# Mutating an antibody Fv against a STAS/SEC14 domain protein

The starting design was an antibody Fv set against a STAS/SEC14 domain-containing protein from Planococcaceae.

Target sequence: MLSIVPSKDVETIAIEFEGAVTHEDAMKVDKIIQDKYVDKGQFNIYAIISEEKGASFEGLEESMRMHTEAWDHFHKFAVISSNHGEEQLVEMKRLLPNIEVKYFTLDEMNDAWEWIQE

Starting design: VH: EVQLVQSGAEVKKPGESLKISCKGSGYDFTSEIIGWVRQMPGKGLEWMGDILLSESKPTYSEKFKVQVTISADKSISTAYLQWSSLKASDTAMYYCARIYVDDDEDGYVLIQYWGQGTLVTVSS VL: DIVMTQTPLSLSVTPGQPASISCRSSQSLLNRNGAKNFHWYLQKPGQSPQLLIYKLSNRFSGVPDRFSGSGSGTDFTLKISRVEAEDVGVYYCSQIHRPGTTFGQGTKVEIK

Co-folded model of the target and the binder:
Amino acid sequence: MLSIVPSKDVETIAIEFEGAVTHEDAMKVDKIIQDKYVDKGQFNIYAIISEEKGASFEGLEESMRMHTEAWDHFHKFAVISSNHGEEQLVEMKRLLPNIEVKYFTLDEMNDAWEWIQE
Amino acid sequence: EVQLVQSGAEVKKPGESLKISCKGSGYDFTSEIIGWVRQMPGKGLEWMGDILLSESKPTYSEKFKVQVTISADKSISTAYLQWSSLKASDTAMYYCARIYVDDDEDGYVLIQYWGQGTLVTVSS
Amino acid sequence: DIVMTQTPLSLSVTPGQPASISCRSSQSLLNRNGAKNFHWYLQKPGQSPQLLIYKLSNRFSGVPDRFSGSGSGTDFTLKISRVEAEDVGVYYCSQIHRPGTTFGQGTKVEIK
Repeated sequence: MLSIVPSKDVETIAIEFEGAVTHEDAMKVDKIIQDKYVDKGQFNIYAIISEEKGASFEGLEESMRMHTEAWDHFHKFAVISSNHGEEQLVEMKRLLPNIEVKYFTLDEMNDAWEWIQE
Repeated sequence: EVQLVQSGAEVKKPGESLKISCKGSGYDFTSEIIGWVRQMPGKGLEWMGDILLSESKPTYSEKFKVQVTISADKSISTAYLQWSSLKASDTAMYYCARIYVDDDEDGYVLIQYWGQGTLVTVSS
Repeated sequence: DIVMTQTPLSLSVTPGQPASISCRSSQSLLNRNGAKNFHWYLQKPGQSPQLLIYKLSNRFSGVPDRFSGSGSGTDFTLKISRVEAEDVGVYYCSQIHRPGTTFGQGTKVEIK
């Protein structure tokens, strides 16, 4: 399940999810990208993983394979979790080799916003 | 040591099918991505596509997307490049390559190791 | 898609003399260090390509220090301070942008 949450930055999509990001979950993000960013400059994603067991970006990676031009504008990916999410991103980095990715703990949520806005 | 071993040279006629292979030698990597590169006689290098072996998910260059099929068998660390109907213009050297994805913050992607090549000759 | 343009396409060098190869990208990379996915490959006669320089300027294992890479934005350069007989072959620049690697046309380096 994926929710769009308040963002501190007009160029950043803030999401929170648990478990696997499904196709339907990714459609929420796709709509924002198409509506706001497809003909604009870069955008970022600030993602909070509320439950790490079974967490994956599968639905988003599916969207990246299908909508490659829209995702060309994706610049920074801040991943916030209680533990370790970093091994999950090999496919995303293959699909989007020029993105910048940084991992943060739940105690570092403000540091994640500072990094995104650099 | 890491090696990529490709199947042997092929001599074919137009219209025949062909499947060539690339087997990775046996380190346990956290991910294996095998790419295919074409080199036409006397020409440069052209990326054709790649595949994540663990999920059998290919990605193609637009030029090659309808011309070839990239597949894998992860149980034997092998990737395949396949034509349903060869043309004389498919005559080339075909390299497989191991694509490395760095998992650090400023991660990078490169072609780390190359197979020995498979020469495919298609002639009447 | 990105186009990588190399100059010159062919270079004849007297042994011991320097060589310089230019590569220009049709688009700038979008990451902060400008070239994390920019690399050089060498294909020696009758051999497979091999990694030479990665991430713009880092020599791969076993590559002599006479090889150096530099550049920024869209303009990149490979230099060989003193060309030796073993350096003959075709040099390719490359850039990775979705969905994969784009190669330059290659620069053939020969000894006079």

All structures and binding changes here were computed, and none was measured. Numbering is sequential along each chain, and antibody residues are labelled heavy or light.

The heavy chain gathered around target Arg94, which formed a salt bridge with heavy Asp50, hydrogen-bonded to heavy Thr59 and lay against heavy Ile33. CDR-H3 reached target Lys93, Pro97 and Lys102. Light Lys36, Asn37 and Ile96 held the target loop from Pro97 to Ile99, while light Arg98 paired with target Asp72 and rested on target Thr68, Leu95 and Leu96. Each mutant was compared with the incumbent, the best design so far.

## Light Gly100 to Gln

This CDR-L3 mutation was predicted to be deleterious and was dropped. The glycine had no stable target contact, and the mutant could not be placed reliably, so contacts do not explain the loss.

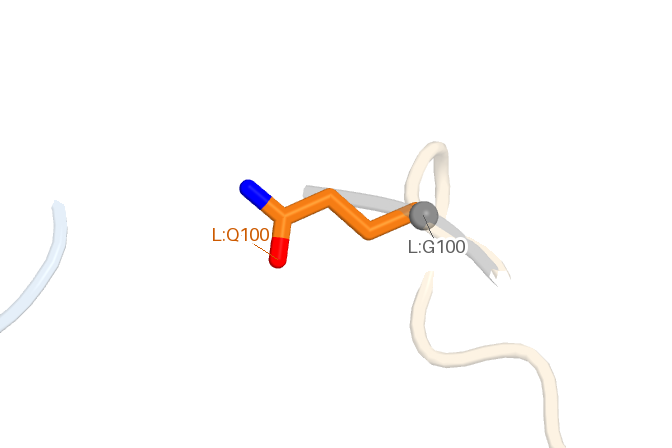
Light Gly100 to Gln is overlaid on the earlier pose, old residue gray and new orange, with no target residue (blue in other close-ups) near enough to draw. Here and below, any dashes link polar atoms that lie close in one sampled model; the text counts only contacts that most of the models share.

## Light Leu29 to Thr, Lys36 to Phe, Asn37 to Leu and Arg98 to Phe

Predicted binding was weaker, and the starting design stayed. Light Lys36 and Asn37 had hydrogen-bonded to the target loop, and light Arg98 had bridged to target Asp72. Hydrophobic side chains cannot make those bonds, a plausible cost, although no trustworthy pose emerged to show it.

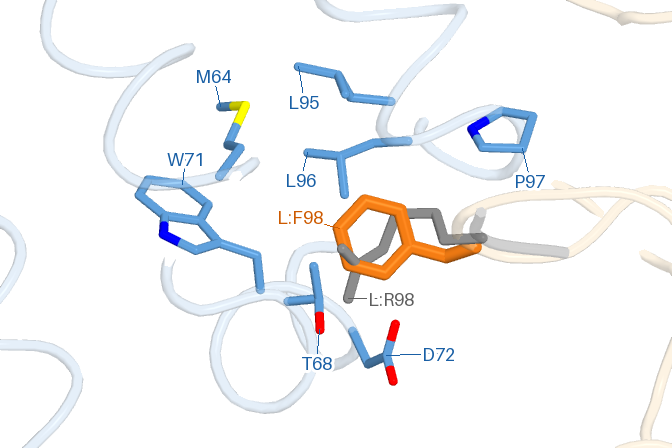
Light Arg98 to Phe is overlaid on the earlier pose near target Thr68, Trp71, Asp72 and Leu96.

## Heavy Asp50 to Thr

This CDR-H2 mutant was predicted to bind more weakly and was set aside. Its placement was uncertain, but uncharged threonine cannot preserve the salt bridge to target Arg94, which suggests that the charge pair mattered.

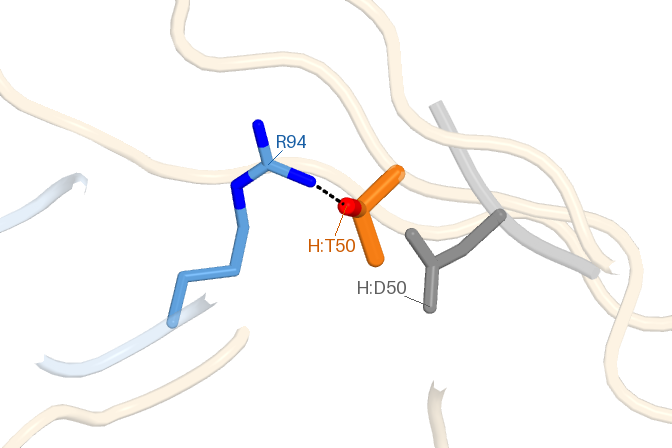
Heavy Asp50 to Thr is shown with target Arg94.

## Heavy Thr30 to Gly and light Pro99 to Ser

The modelled interaction got stronger, and this mutant became the incumbent. Heavy position 30, in CDR-H1, had no lasting contact before or after. In CDR-L3, light Ser99 only grazed target His67, but neighbouring light Arg98 gained a hydrogen bond to the backbone of target Met64. Removing proline may have let the loop settle differently, though neither mutation was tested alone.

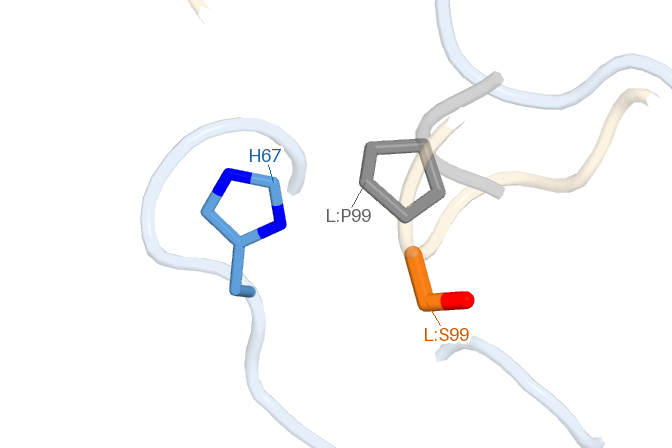
Light Pro99 to Ser is shown with target His67.

## Heavy Asp106 to Gly with light Asn37 to Gln, His97 to Tyr and Arg98 to Asn

Predicted binding was greatly reduced, so the incumbent stood. Removing heavy Asp106 from beside target Glu100 might have eased repulsion. However, light Asn37 had bonded to the backbone of target Pro97, and light Arg98 had made extensive contacts next to the loosely engaged light His97. Without a dependable pose, the loss could not be apportioned.

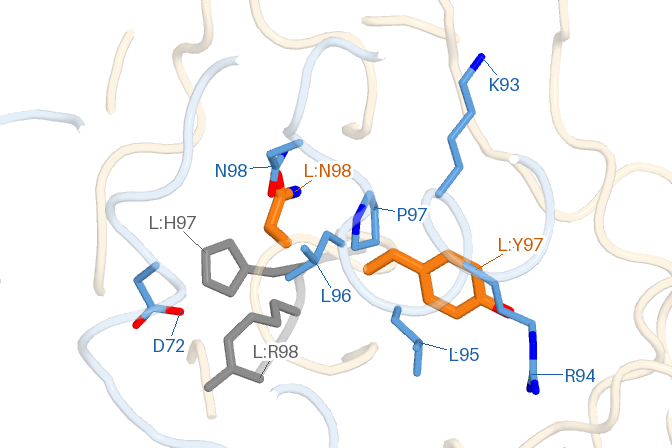
Light Arg98 to Asn and His97 to Tyr are overlaid on the earlier pose near target Asp72, Leu96 and Asn98.

## Heavy Ser54 to Lys and light Asn37 to Ala

This pair was predicted to be strongly deleterious and was discarded. Heavy Ser54, in CDR-H2, had no consistent contact, whereas alanine removed the light-chain amide that bonded to target Pro97. That loss or the added charge could have been responsible, but the mutant's position was unresolved.

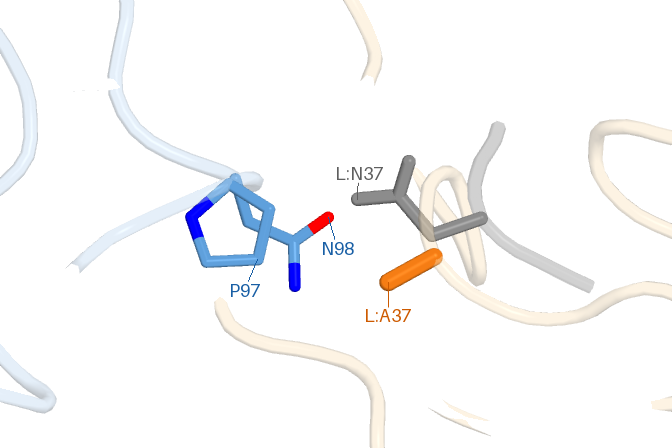
Light Asn37 to Ala is shown with target Pro97 and Asn98.

## Light Arg98 to Asn and Ser99 to Glu

Predicted binding was essentially unchanged, and the incumbent remained. Light Asn98 replaced the salt bridge to target Asp72 with a hydrogen bond and still met target Leu96, while light Glu99 brushed target Thr68. Arginine therefore seemed dispensable, at least in this pairing.

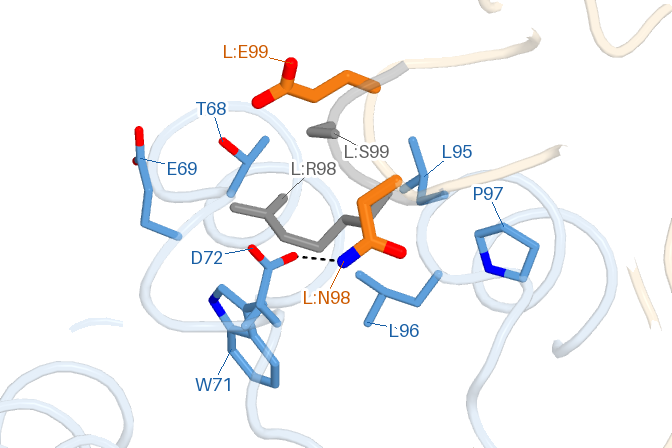
Light Arg98 to Asn and Ser99 to Glu are shown with target Thr68, Asp72 and Leu96.

## Light Arg98 to Trp

This mutant was predicted to bind more tightly and became the incumbent. Tryptophan gave up the salt bridge to target Asp72 but nestled against target Met64, Thr68, Trp71, Leu96 and Ile99. Its backbone hydrogen-bonded to target Asn98, as did light His97. A broad aromatic ring probably suited this largely hydrophobic patch well enough to outweigh the lost polar contacts, including a salt bridge from heavy Lys57 to target Glu61.

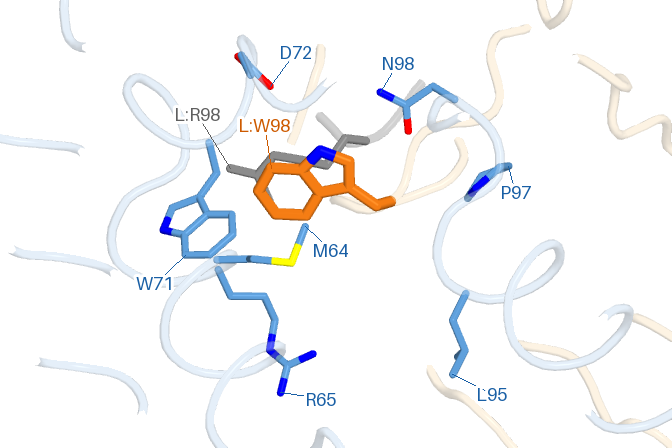
Light Arg98 to Trp is shown with target Met64, Trp71, Asp72 and Asn98.

## Heavy Leu52 to Tyr and Ser54 to His with light His97 to Tyr and Trp98 to Tyr

The modelled interaction got weaker, and none was kept. Heavy Tyr52 extended leucine's contact with target Glu91 to Val90 and Arg94. However, heavy His54 lost a hydrogen bond to target Glu87, and light Tyr97 lost one to target Asn98. Light Tyr98 lay against target Thr68, Glu69 and Asp72, so leaving the hydrophobic patch may have contributed.

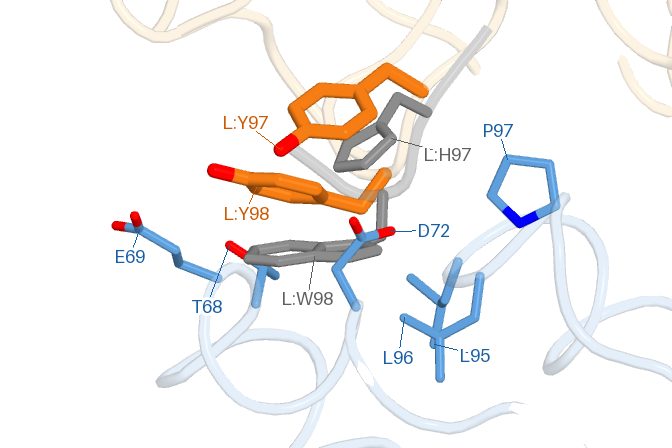
Light Trp98 to Tyr and His97 to Tyr are shown near target Thr68, Glu69, Asp72 and Pro97, with the old binder overlaid on the new pose.

## Heavy Ile33 to Pro

Predicted binding was reduced, so isoleucine stayed in CDR-H1. Proline still touched target Arg94, but heavy Ser31 lost contact with target Val90, and heavy Ser54 lost its bond to target Glu87. Proline's constrained backbone may have shifted the surrounding loops.

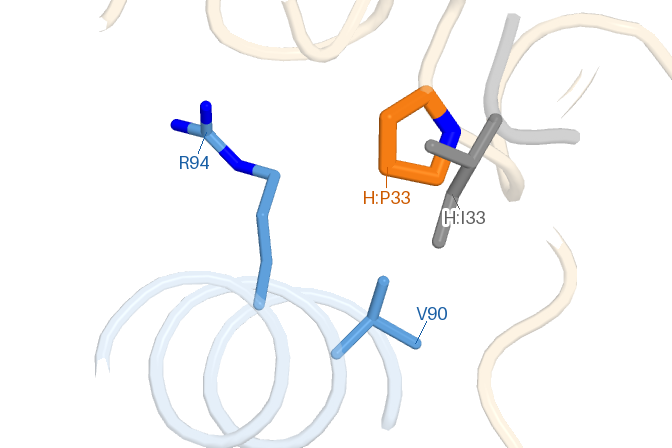
Heavy Ile33 to Pro is shown with target Val90 and Arg94.

## Heavy Ser31 to Arg and Asp50 to Ile

This mutant was predicted to bind far more weakly and was rejected. Heavy Ser31 had bonded to target Glu87 and touched target Val90, while heavy Asp50 had paired with target Arg94. No convincing pose was found. Losing the salt bridge again is a likely cause, though the bulky arginine may also have hurt.

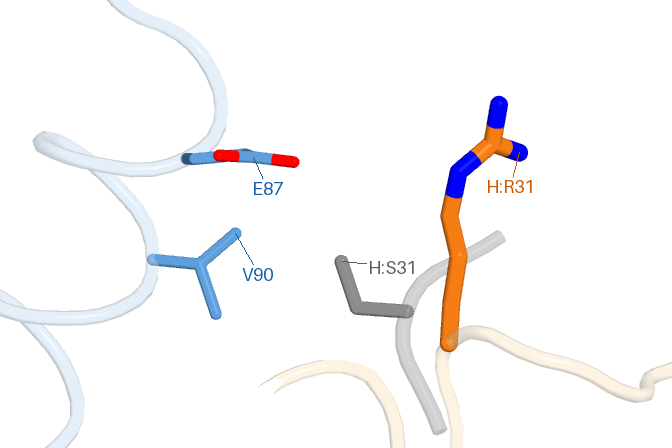
Heavy Ser31 to Arg is shown with target Glu87 and Val90.

## Heavy Ser31 to Arg, Ile33 to Gln, Leu52 to Asn and Lys57 to Gln

Predicted binding was much weaker, leaving the incumbent in place. The original residues had lined the target helix at Glu87, Val90, Glu91 and Arg94. Polar replacements for isoleucine and leucine may have spoiled that fit, but the new geometry was too uncertain to tell.

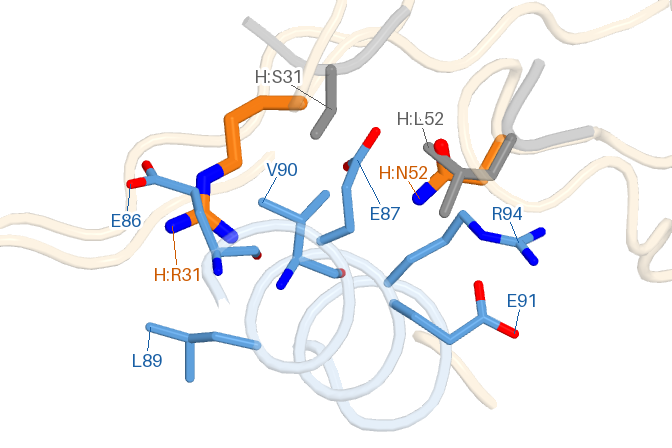
Heavy Leu52 to Asn and Ser31 to Arg are overlaid on the earlier pose near target Glu87, Val90, Glu91 and Arg94.

## Heavy Thr59 to Ser and Asp104 to Lys

Together these were predicted to be neutral, and they were not retained. Heavy Ser59 lost threonine's hydrogen bond to target Arg94, while heavy Val101 gained contact there. In CDR-H3, heavy position 104 bonded to target Lys93 through its backbone both before and after, which may explain why charge reversal was tolerated.

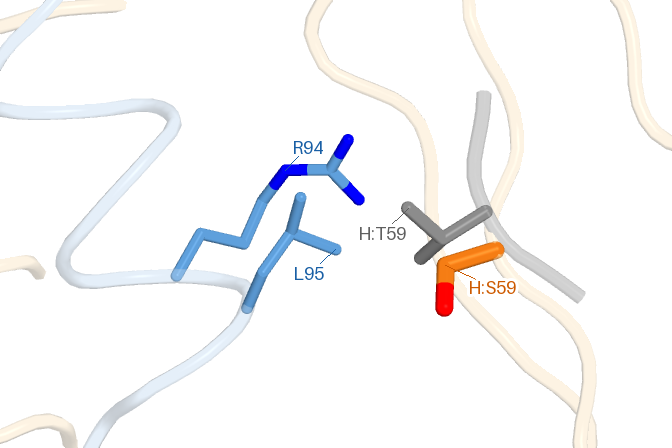
Heavy Thr59 to Ser is shown with target Arg94 and Leu95.

## Heavy Glu55 to Arg and Gly107 to Ser with light Leu30 to Val and Gly100 to Gln

Predicted binding was improved, and all four were carried forward. In CDR-H2, heavy Glu55 had only skimmed target Glu87, whereas arginine lay against it and formed a salt bridge with target Glu91, a plausible gain on an acidic surface. Heavy Lys57 also paired with target Glu58, although some hydrogen bonds to target Lys93 and Arg94 disappeared.

Heavy Ser107 made only glancing contacts, and light Val30 none that persisted. Light Gln100, predicted to be deleterious alone in the starting design, now leaned on target Arg65. No individual contribution was isolated.

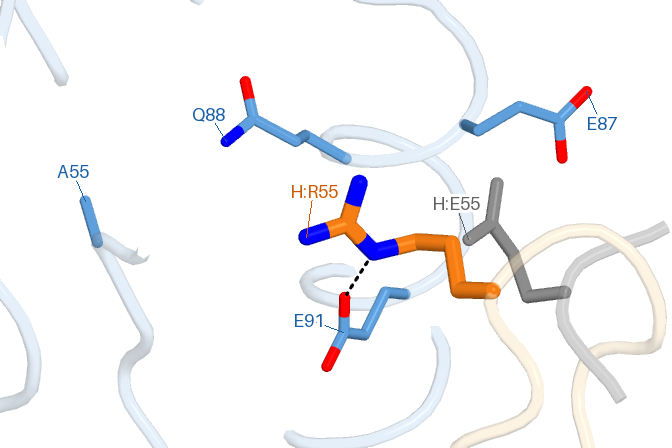
Heavy Glu55 to Arg is shown with target Glu87, Gln88 and Glu91.

## Heavy Ser54 to Phe and Arg55 to Ala with light Trp98 to Ser and Ser99 to Arg

The modelled interaction got far weaker, and the incumbent was kept. The heavy residues had engaged target Glu87 and Glu91, light Trp98 had covered the hydrophobic patch, and light Ser99 had bonded to target Glu61 and Arg65. The mutant had no well-defined pose, but disrupting both regions probably removed too much support.

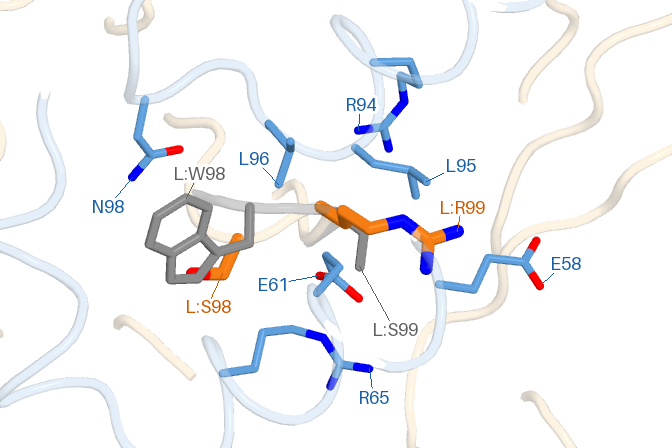
Light Trp98 to Ser and Ser99 to Arg are overlaid on the earlier pose near target Glu61, Arg65, Arg94 and Leu96.

## The final design and what the target wants

The best design carried heavy Thr30 to Gly, Glu55 to Arg and Gly107 to Ser, with light Leu30 to Val, Arg98 to Trp, Pro99 to Ser and Gly100 to Gln. Its predicted binding was far stronger than the starting design's, with moderate confidence in the modelled interface.

Final design: VH: EVQLVQSGAEVKKPGESLKISCKGSGYDFGSEIIGWVRQMPGKGLEWMGDILLSRSKPTYSEKFKVQVTISADKSISTAYLQWSSLKASDTAMYYCARIYVDDDEDSYVLIQYWGQGTLVTVSS VL: DIVMTQTPLSLSVTPGQPASISCRSSQSLVNRNGAKNFHWYLQKPGQSPQLLIYKLSNRFSGVPDRFSGSGSGTDFTLKISRVEAEDVGVYYCSQIHWSQTTFGQGTKVEIK

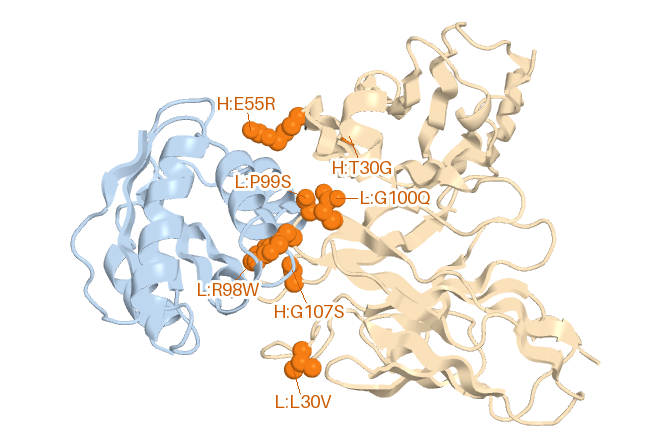
The final complex shows the target in pale blue, the binder in pale orange and the mutated side chains as orange spheres.

The predictions favor tryptophan at light 98, against target Met64, Trp71, Leu96 and Ile99, and an acidic side chain at heavy 50, opposite target Arg94. Single mutants support both, along with isoleucine over proline at heavy 33.

Combined mutants more tentatively favor a positive charge at heavy 55 near target Glu87 and Glu91, leucine at heavy 52, small polar residues at heavy 31, heavy 54 and light 99, and asparagine at light 37 for the backbone of target Pro97. The predictions argue against removing the charged partner of target Arg94, putting proline at heavy 33, or replacing several established contacts at once.